# Fitting a minibinder to a helical face of urease

A tryptophan lies among the helices of this site, offering a broad ring for packing and a ring nitrogen for hydrogen bonding. It belongs to the target, a sequence annotated as urease from Sphingomonadales, which may be just one domain of the protein.

Target sequence: MILPILLLASEPTIDCANAMTQTDMNVCSYRDFQSADRAMNEAWGKAAAAAKAADRQGPGGNFNRLLDAQRKWLAYRDAQCFAENGPREESGTIWPLQQNGCLKELTEARTKQLRAVVETGER

Starting binder, 66 residues long: MTATEKLIEKVEDFLESPEESEDPEDEAVTLLMKLKRAKGKLDIPDATEEDYERVEELIDAVEEIL

A model of the two together, with the target as the first chain:
């Protein structure tokens, strides 16, 4: 039994705390964006439910305004990250890391905004 | 089926009959967020081009409902 440990580790357990290759850093940045996006989806669900509940108690329009804001924010996120990082095909192998970082940061900021909508309505 | 293939099927079912959803606009935004997340895999070498072309078509179709 003389196989080196490196051969046994060739199929990846990526330790994102210690990602060292560009490929591993790119995968880890996507996982970070994915996690941020899931948190935003959860915050959206709560904000949307709160807006619908407010609409049942009054004249309405809260959900429709929030929905329009979310739709426009999604388009803004993509446009901003395209402005910062440009197209994939004009970029080097670091591009996924930079793109996912931009998407993550904007998505985390949006999650805070959506949570604040719920908190303000609760007051 | 992969998570992406399950998402595609769910979006296709929604697009065939959006009126059957309790709240089509909320479902559309939720599916749009999930599709845009899945599209991020285009930039990782393991994704098939056919899957991500389909995801882009579905993003466009969902956006037209909104």
């Amino acid at each position: 039994m003389i196989l080196p440990i490196l051969l046994l580790a060739s199929e990846p357990t990526i330790d994102c705390a210690n990602a060292m290759t560009q490929t591993d850093m790119n995968v880890c940045s996507y996982r970070d964006f994915q996690s941020a996006d899931r948190a935003m989806n959860e915050a959206w669900g709560k904000a949307a439910a709160a807006a619908k509940a407010a609409d049942r108690q009054g004249p309405g329009g809260n959900f429709n305004r929030l929905l329009d804001a979310q739709r426009k924010w999604l388009a803004y996120r993509d446009a901003q990250c395209f402005a910062e990082n440009g197209p994939r095909e004009e970029s080097g192998t670091i591009w996924p890391l930079q793109q996912n970082g931009c998407l993550k940061e904007l998505t985390e900021a949006r999650t805070k905004q959506l949570r604040a909508v719920v908190e303000t309505g609760e007051r | 089926m992969t998570a992406t293939e399950k998402l595609i099927e769910k979006v296709e079912d929604f697009l065939e009959s959006p009126e059957e959803s309790e709240d089509p606009e909320d479902e559309a935004v939720t599916l749009l967020m999930k599709l845009k997340r899945a599209k991020g895999k285009l930039d990782i070498p393991d994704a098939t081009e056919e899957d991500y072309e389909r995801v882009e078509e579905l993003i466009d179709a969902v956006e037209e409902i909104l």

All structures and binding effects here are computed, not measured. Each variant is made from the best design so far, called the parent sequence, and is compared with it.

## The binder's tail and the target's Y30 patch

Q: The binder's last residue, L66, rests against target R71. Does L66Y compromise predicted binding relative to the parent sequence?

A: Yes, it does. The variant cannot be placed on the target with confidence, so its contacts are unknown. Leucine may suit this spot better than a bulkier ring.

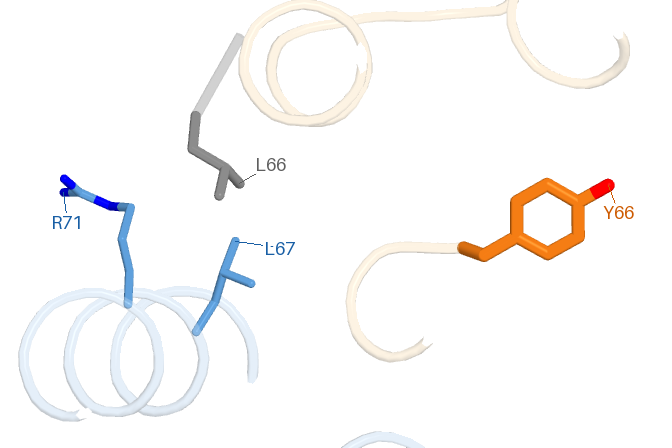
L66Y, laid onto the parent's pose, with the old side chain gray, the new one orange, and target L67 and R71 blue. In every panel, a dashed line is a polar contact in that particular model; some don't hold up in repeat predictions, and the text doesn't count them.

Q: On the binder's second helix, K34 grazes target N41, and I44 brushes target N26, V27 and Y30. Binder L66 lies against target R71. Is the binder improved by K34A, I44A and L66F together?

A: It appears not; predicted binding worsens sharply, and no reliable arrangement emerges. Shortening two side chains or putting another ring at position 66 could be responsible, but the effects cannot be separated.

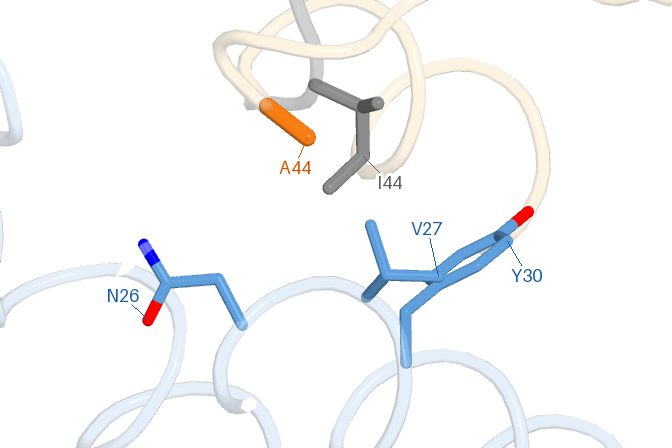
I44A beside target N26, V27 and Y30.

Q: Binder K41, also on the second helix, leans on target Y30. Does K41Y weaken or strengthen the modelled grip?

A: It weakens the modelled grip greatly. Two tyrosines could stack in principle, but the binder's placement becomes too uncertain to reveal a cause.

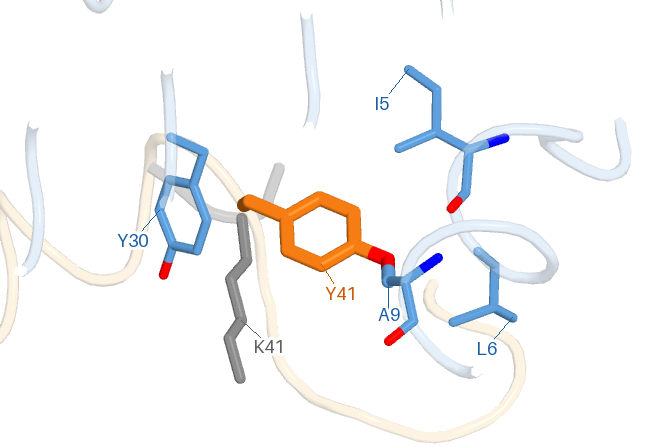
K41Y with target I5, L6, A9 and Y30.

## Beside target W95

Q: Binder D43, late in the second helix, touches target W95. Does the D43N variant outperform the parent sequence in predicted binding?

A: No, it underperforms. The asparagine touches target W95 and P96, and binder P45 also reaches P96. Far away, however, binder D26 loses its hydrogen bond to target W44 and its packing against target K52, which may outweigh the local gains.

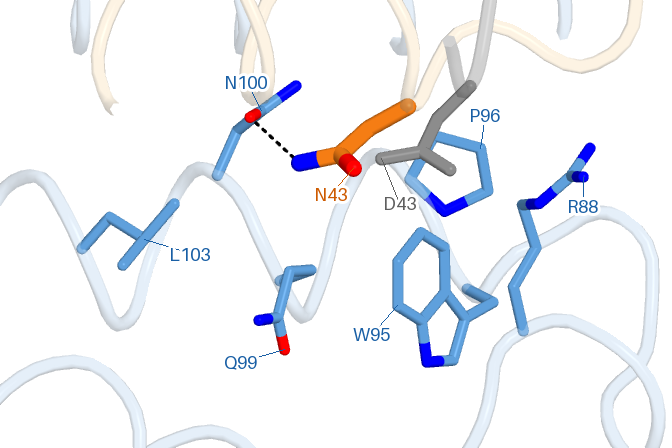
D43N among target R88, W95, P96 and N100.

Q: What happens to predicted affinity when D43S replaces that same aspartate beside target W95?

A: It holds about steady, and the parent sequence stays. Serine touches target W95 and P96, binder K36 adds packing against target D78, and binder E49 forms a salt bridge with target R88. A negative charge at position 43 seems dispensable in this background.

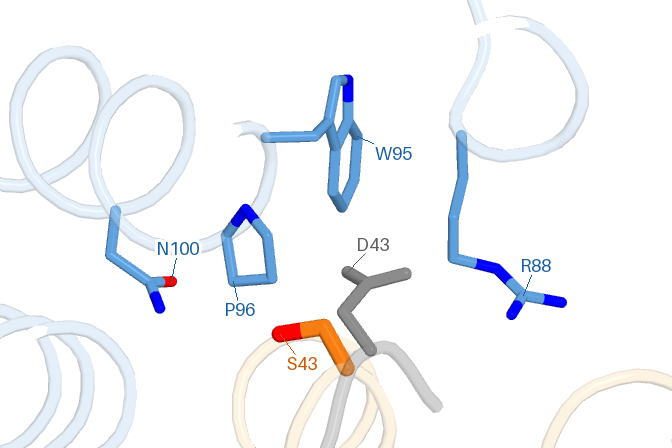
D43S with target R88, W95, P96 and N100.

## Around target W44

Q: Binder D26, early in the second helix, hydrogen-bonds to target W44, touches target F63 and K52, and pairs with the charge of K52. Does D26Y compromise predicted binding?

A: No, it is a predicted improvement, and D26Y is carried forward. The binder shifts, and the tyrosine settles against target W44, A48, F63 and L67. This largely nonpolar patch probably suits a ring better than a carboxylate, which is costly to shield from water. Binder T30 takes over the hydrogen bond to target W44, binder E25 pairs with target R71, and binder R37 meets target F33, although binder V29 and M33 each give up some packing.

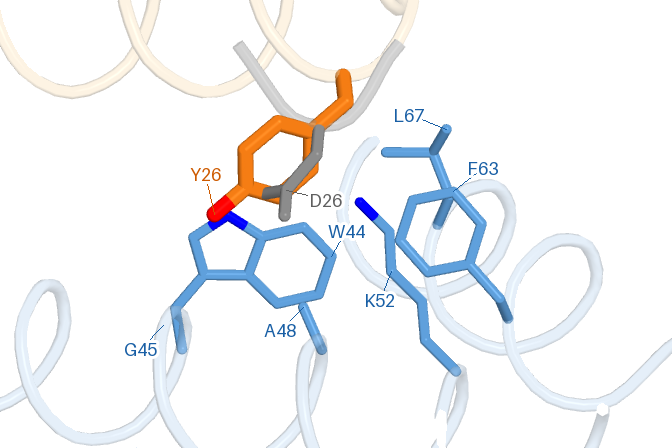
D26Y with target W44, A48, K52, F63 and L67.

Q: Binder Y26 now covers that patch, V29 touches target L67 and R71, and D51, on the binder's third helix, has no lasting target contact. Is the binder improved by Y26E, V29L and D51M?

A: It appears not; computed binding worsens. In a shifted pose, the glutamate pairs with target K52 and keeps F63 but leaves the rest of the patch. The leucine adds target W44 and Q70, while the methionine finds no partner. Binder E25, T30 and R37 each lose a polar link. Removing the ring is a plausible cause, though it is not tested alone.

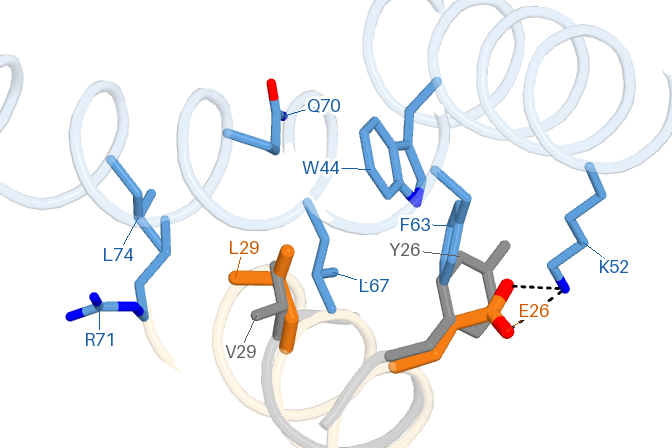
Y26E and V29L with target W44, K52, F63, L67, Q70 and R71.

## From target Y30 across to R88

Q: Binder K41 still lies against target Y30. Does K41H weaken or strengthen the predicted grip?

A: It weakens the predicted grip severely. Histidine keeps the Y30 contact, but the binder moves. It gains packing around target N41, W44 and G45, while binder E25 parts from target R71 and binder P45 from target T23. These exchanges do not clearly explain so large a drop.

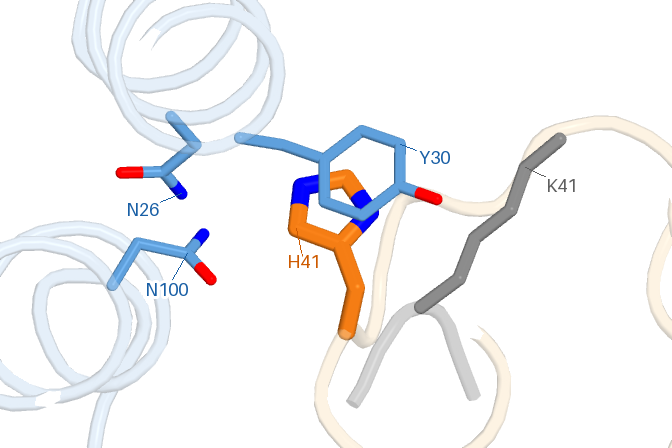
K41H, with the old binder laid onto the new pose, near target N26, Y30 and N100.

Q: Binder E49, on the third helix, makes no persistent contact with the target. Does the E49Y variant outperform the parent sequence in modelled binding?

A: No, it underperforms. The tyrosine also fails to engage, and binder P45 slips away from target T23. The contacts offer little further explanation.

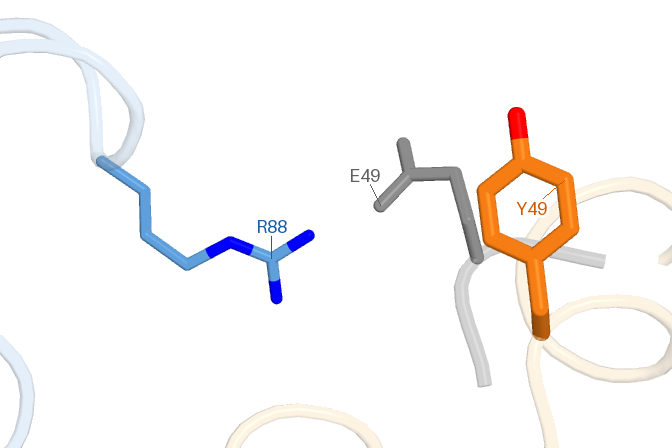
E49Y with target R88.

Q: Binder G40, in the second helix, only skims target Y30. What happens to predicted affinity when G40M is introduced?

A: Predicted affinity rises, and G40M joins the parent sequence. The methionine reaches target Y30, F33, W95, P96, Q99 and N100. Its flexible, nonpolar side chain probably fills an aromatic-lined space that glycine leaves empty, and methionine also favors a helix more than glycine does. Nearby, binder R37 trades a backbone hydrogen bond with target Y30 for packing.

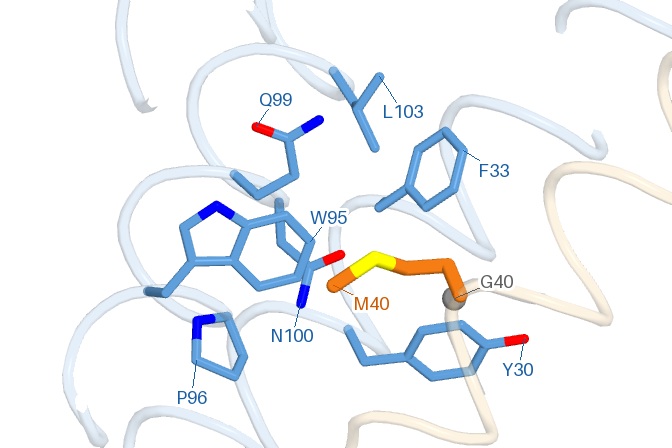
G40M among target Y30, F33, W95, P96, Q99 and N100.

Q: Binder K41 touches target Y30, binder I44 touches target V27 and Y30, and P45, in the binder's next loop, touches target T23 and N26. Do K41H, I44V and P45V together compromise predicted binding?

A: No, they are predicted to improve it, and all three are kept. Histidine stays on target Y30, binder V44 spans target N26, V27 and Y30, and binder V45 has no stable contact. Binder R37 gains a hydrogen bond to target Y30 and moves clear of the like-charged target R38, which may help. No single mutation earns the credit. Since K41H alone does badly in an earlier parent, its effect seems to depend on its neighbors.

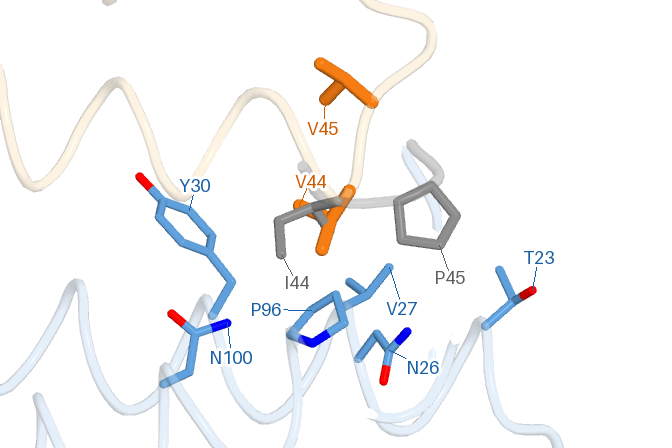
I44V and P45V with target T23, N26, V27 and Y30.

## Along the binder's second helix and its flanks

Q: Binder M33 sits mid-interface against target M40, W44, Q70 and L74. Is the binder improved by M33W?

A: It appears not; predicted binding is far worse. Tryptophan keeps those contacts and adds target N41, but binder D23, Y26 and V29 lose their links to target K52, A48 and Q70, respectively. The rigid ring may be too bulky to let the neighboring stretch of helix seat properly.

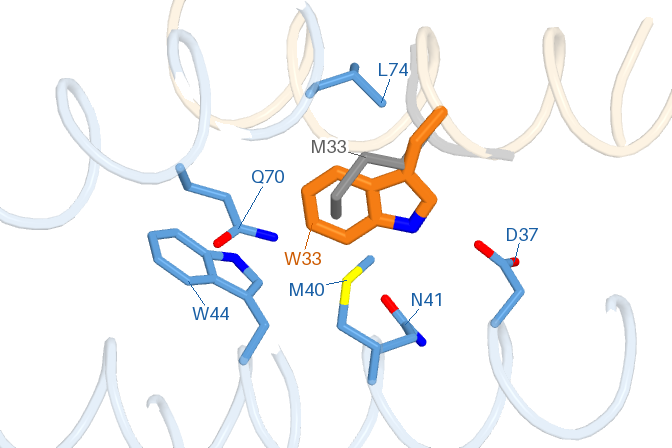
M33W among target M40, N41, W44, Q70 and L74.

Q: Binder Y26 contacts target W44, A48 and F63, and binder V29 contacts target L67, Q70 and R71. Binder D43 now forms a salt bridge with target R88 and touches P96. Do Y26F, V29I and D43M weaken or strengthen the computed grip?

A: They weaken it. On the target, phenylalanine exchanges F63 for G45, isoleucine exchanges Q70 for W44, and methionine lies against R88 and W95 with no salt bridge. Binder Y52 leaves target R88, and binder R37 again approaches target R38. Poorer charge pairing may contribute, but the blame cannot be assigned to one mutation.

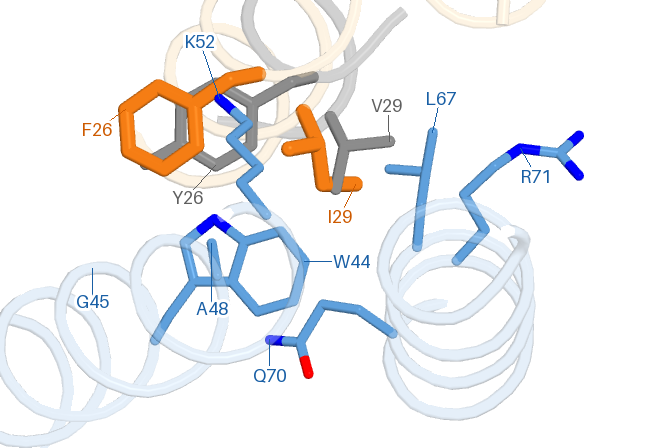
Y26F and V29I with target W44, G45, A48, L67, Q70 and R71.

Q: Binder Y26 rests on target W44, A48 and F63, binder M40 nestles among target Y30, F33, W95, Q99 and L103, and binder H41 touches target Y30. Does the variant with Y26E, M40K and H41K outperform the parent sequence in predicted binding?

A: No, it underperforms. The glutamate pairs with target K52 but abandons W44 and A48. Binder K40 loses target W95 and Q99, while binder K41 stays on Y30. The salt bridge from binder D23 and the hydrogen bond from binder T30 also disappear. Putting charges into two largely nonpolar patches is a likely cost.

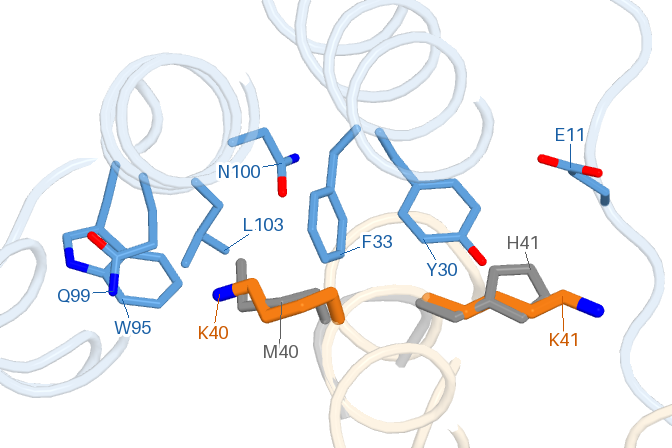
M40K and H41K with target Y30, F33, W95, Q99 and L103.

Q: Binder T30 hydrogen-bonds to target W44. What happens to expected affinity when T30H is introduced?

A: Expected affinity falls. Histidine makes no consistent contact, and binder D23, Y26 and V29 let go of target K52, A48 and Q70, respectively. The small threonine probably places its hydroxyl where a larger ring cannot reproduce the bond.

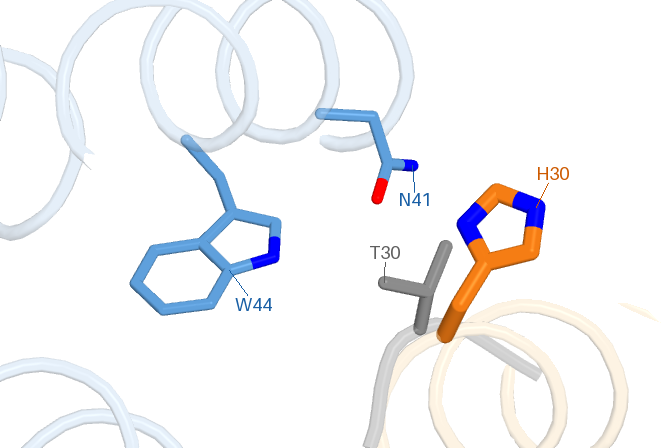
T30H beside target N41 and W44.

Q: Binder D23, in a loop, forms a salt bridge with target K52, and binder L32 touches target L74. Binder L66 meets target R71 through packing and a backbone hydrogen bond. Do D23Q, L32W and L66R compromise predicted binding?

A: Yes, severely, and no dependable pose remains. Removing a charge pair, crowding target L74 and bringing a positive charge next to target R71 are all possible causes, with none tested separately.

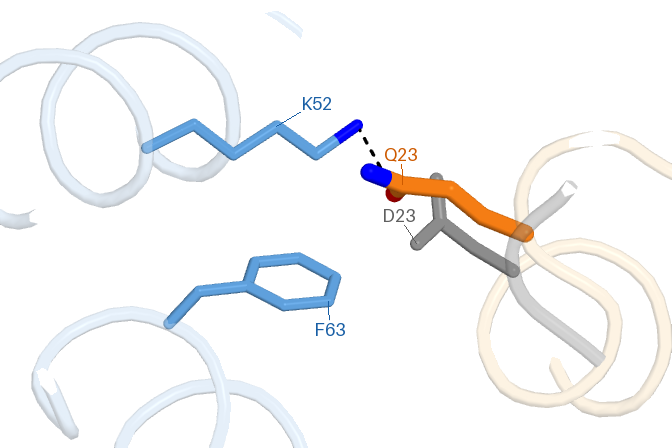
D23Q with target K52 and F63.

## The whole interface

The best design carries D26Y, G40M, K41H, I44V and P45V. It is predicted to bind far better than the starting binder, and its interface is modelled with confidence.

Final sequence: MTATEKLIEKVEDFLESPEESEDPEYEAVTLLMKLKRAKMHLDVVDATEEDYERVEELIDAVEEIL

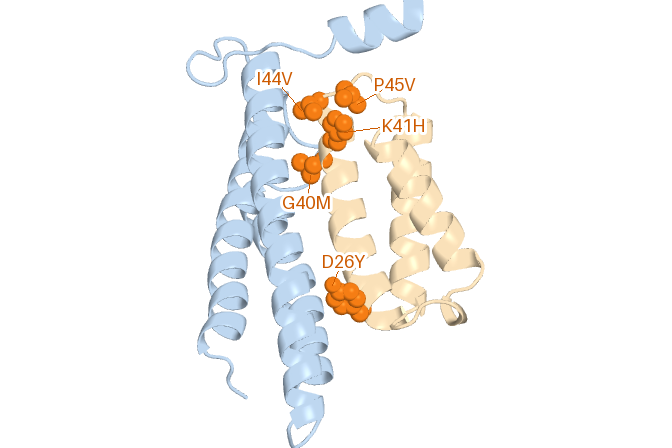
The final complex, with the target pale blue, the binder pale orange, and the side chains that differ from the start as orange spheres.

The predictions favor a helix that covers two largely nonpolar patches on this target. At one end, a tyrosine at binder position 26 lies on target W44, A48 and F63, while the small hydroxyl-bearing binder T30 hydrogen-bonds to W44. At the other, a long, uncharged methionine at binder position 40 reaches among target Y30, F33, W95 and L103. Between them, binder V29, L32 and the flexible M33 cover the surface around target L67, Q70 and L74.

Complementary charges frame this packing: binder D23, K36, R37 and D43 pair with target K52, D78, D37 and R88, respectively, although serine is tolerated at position 43 in the starting binder. Binder H41, V44 and V45 are supported only as a group.

The predictions argue against a bulky ring at binder position 30, 33 or 66, and against swapping binder K41 for a ring on its own. More tentatively, they disfavor charged side chains at binder positions 26 and 40. Above all, they favor side chains that add contact while leaving the rest of the helix well seated.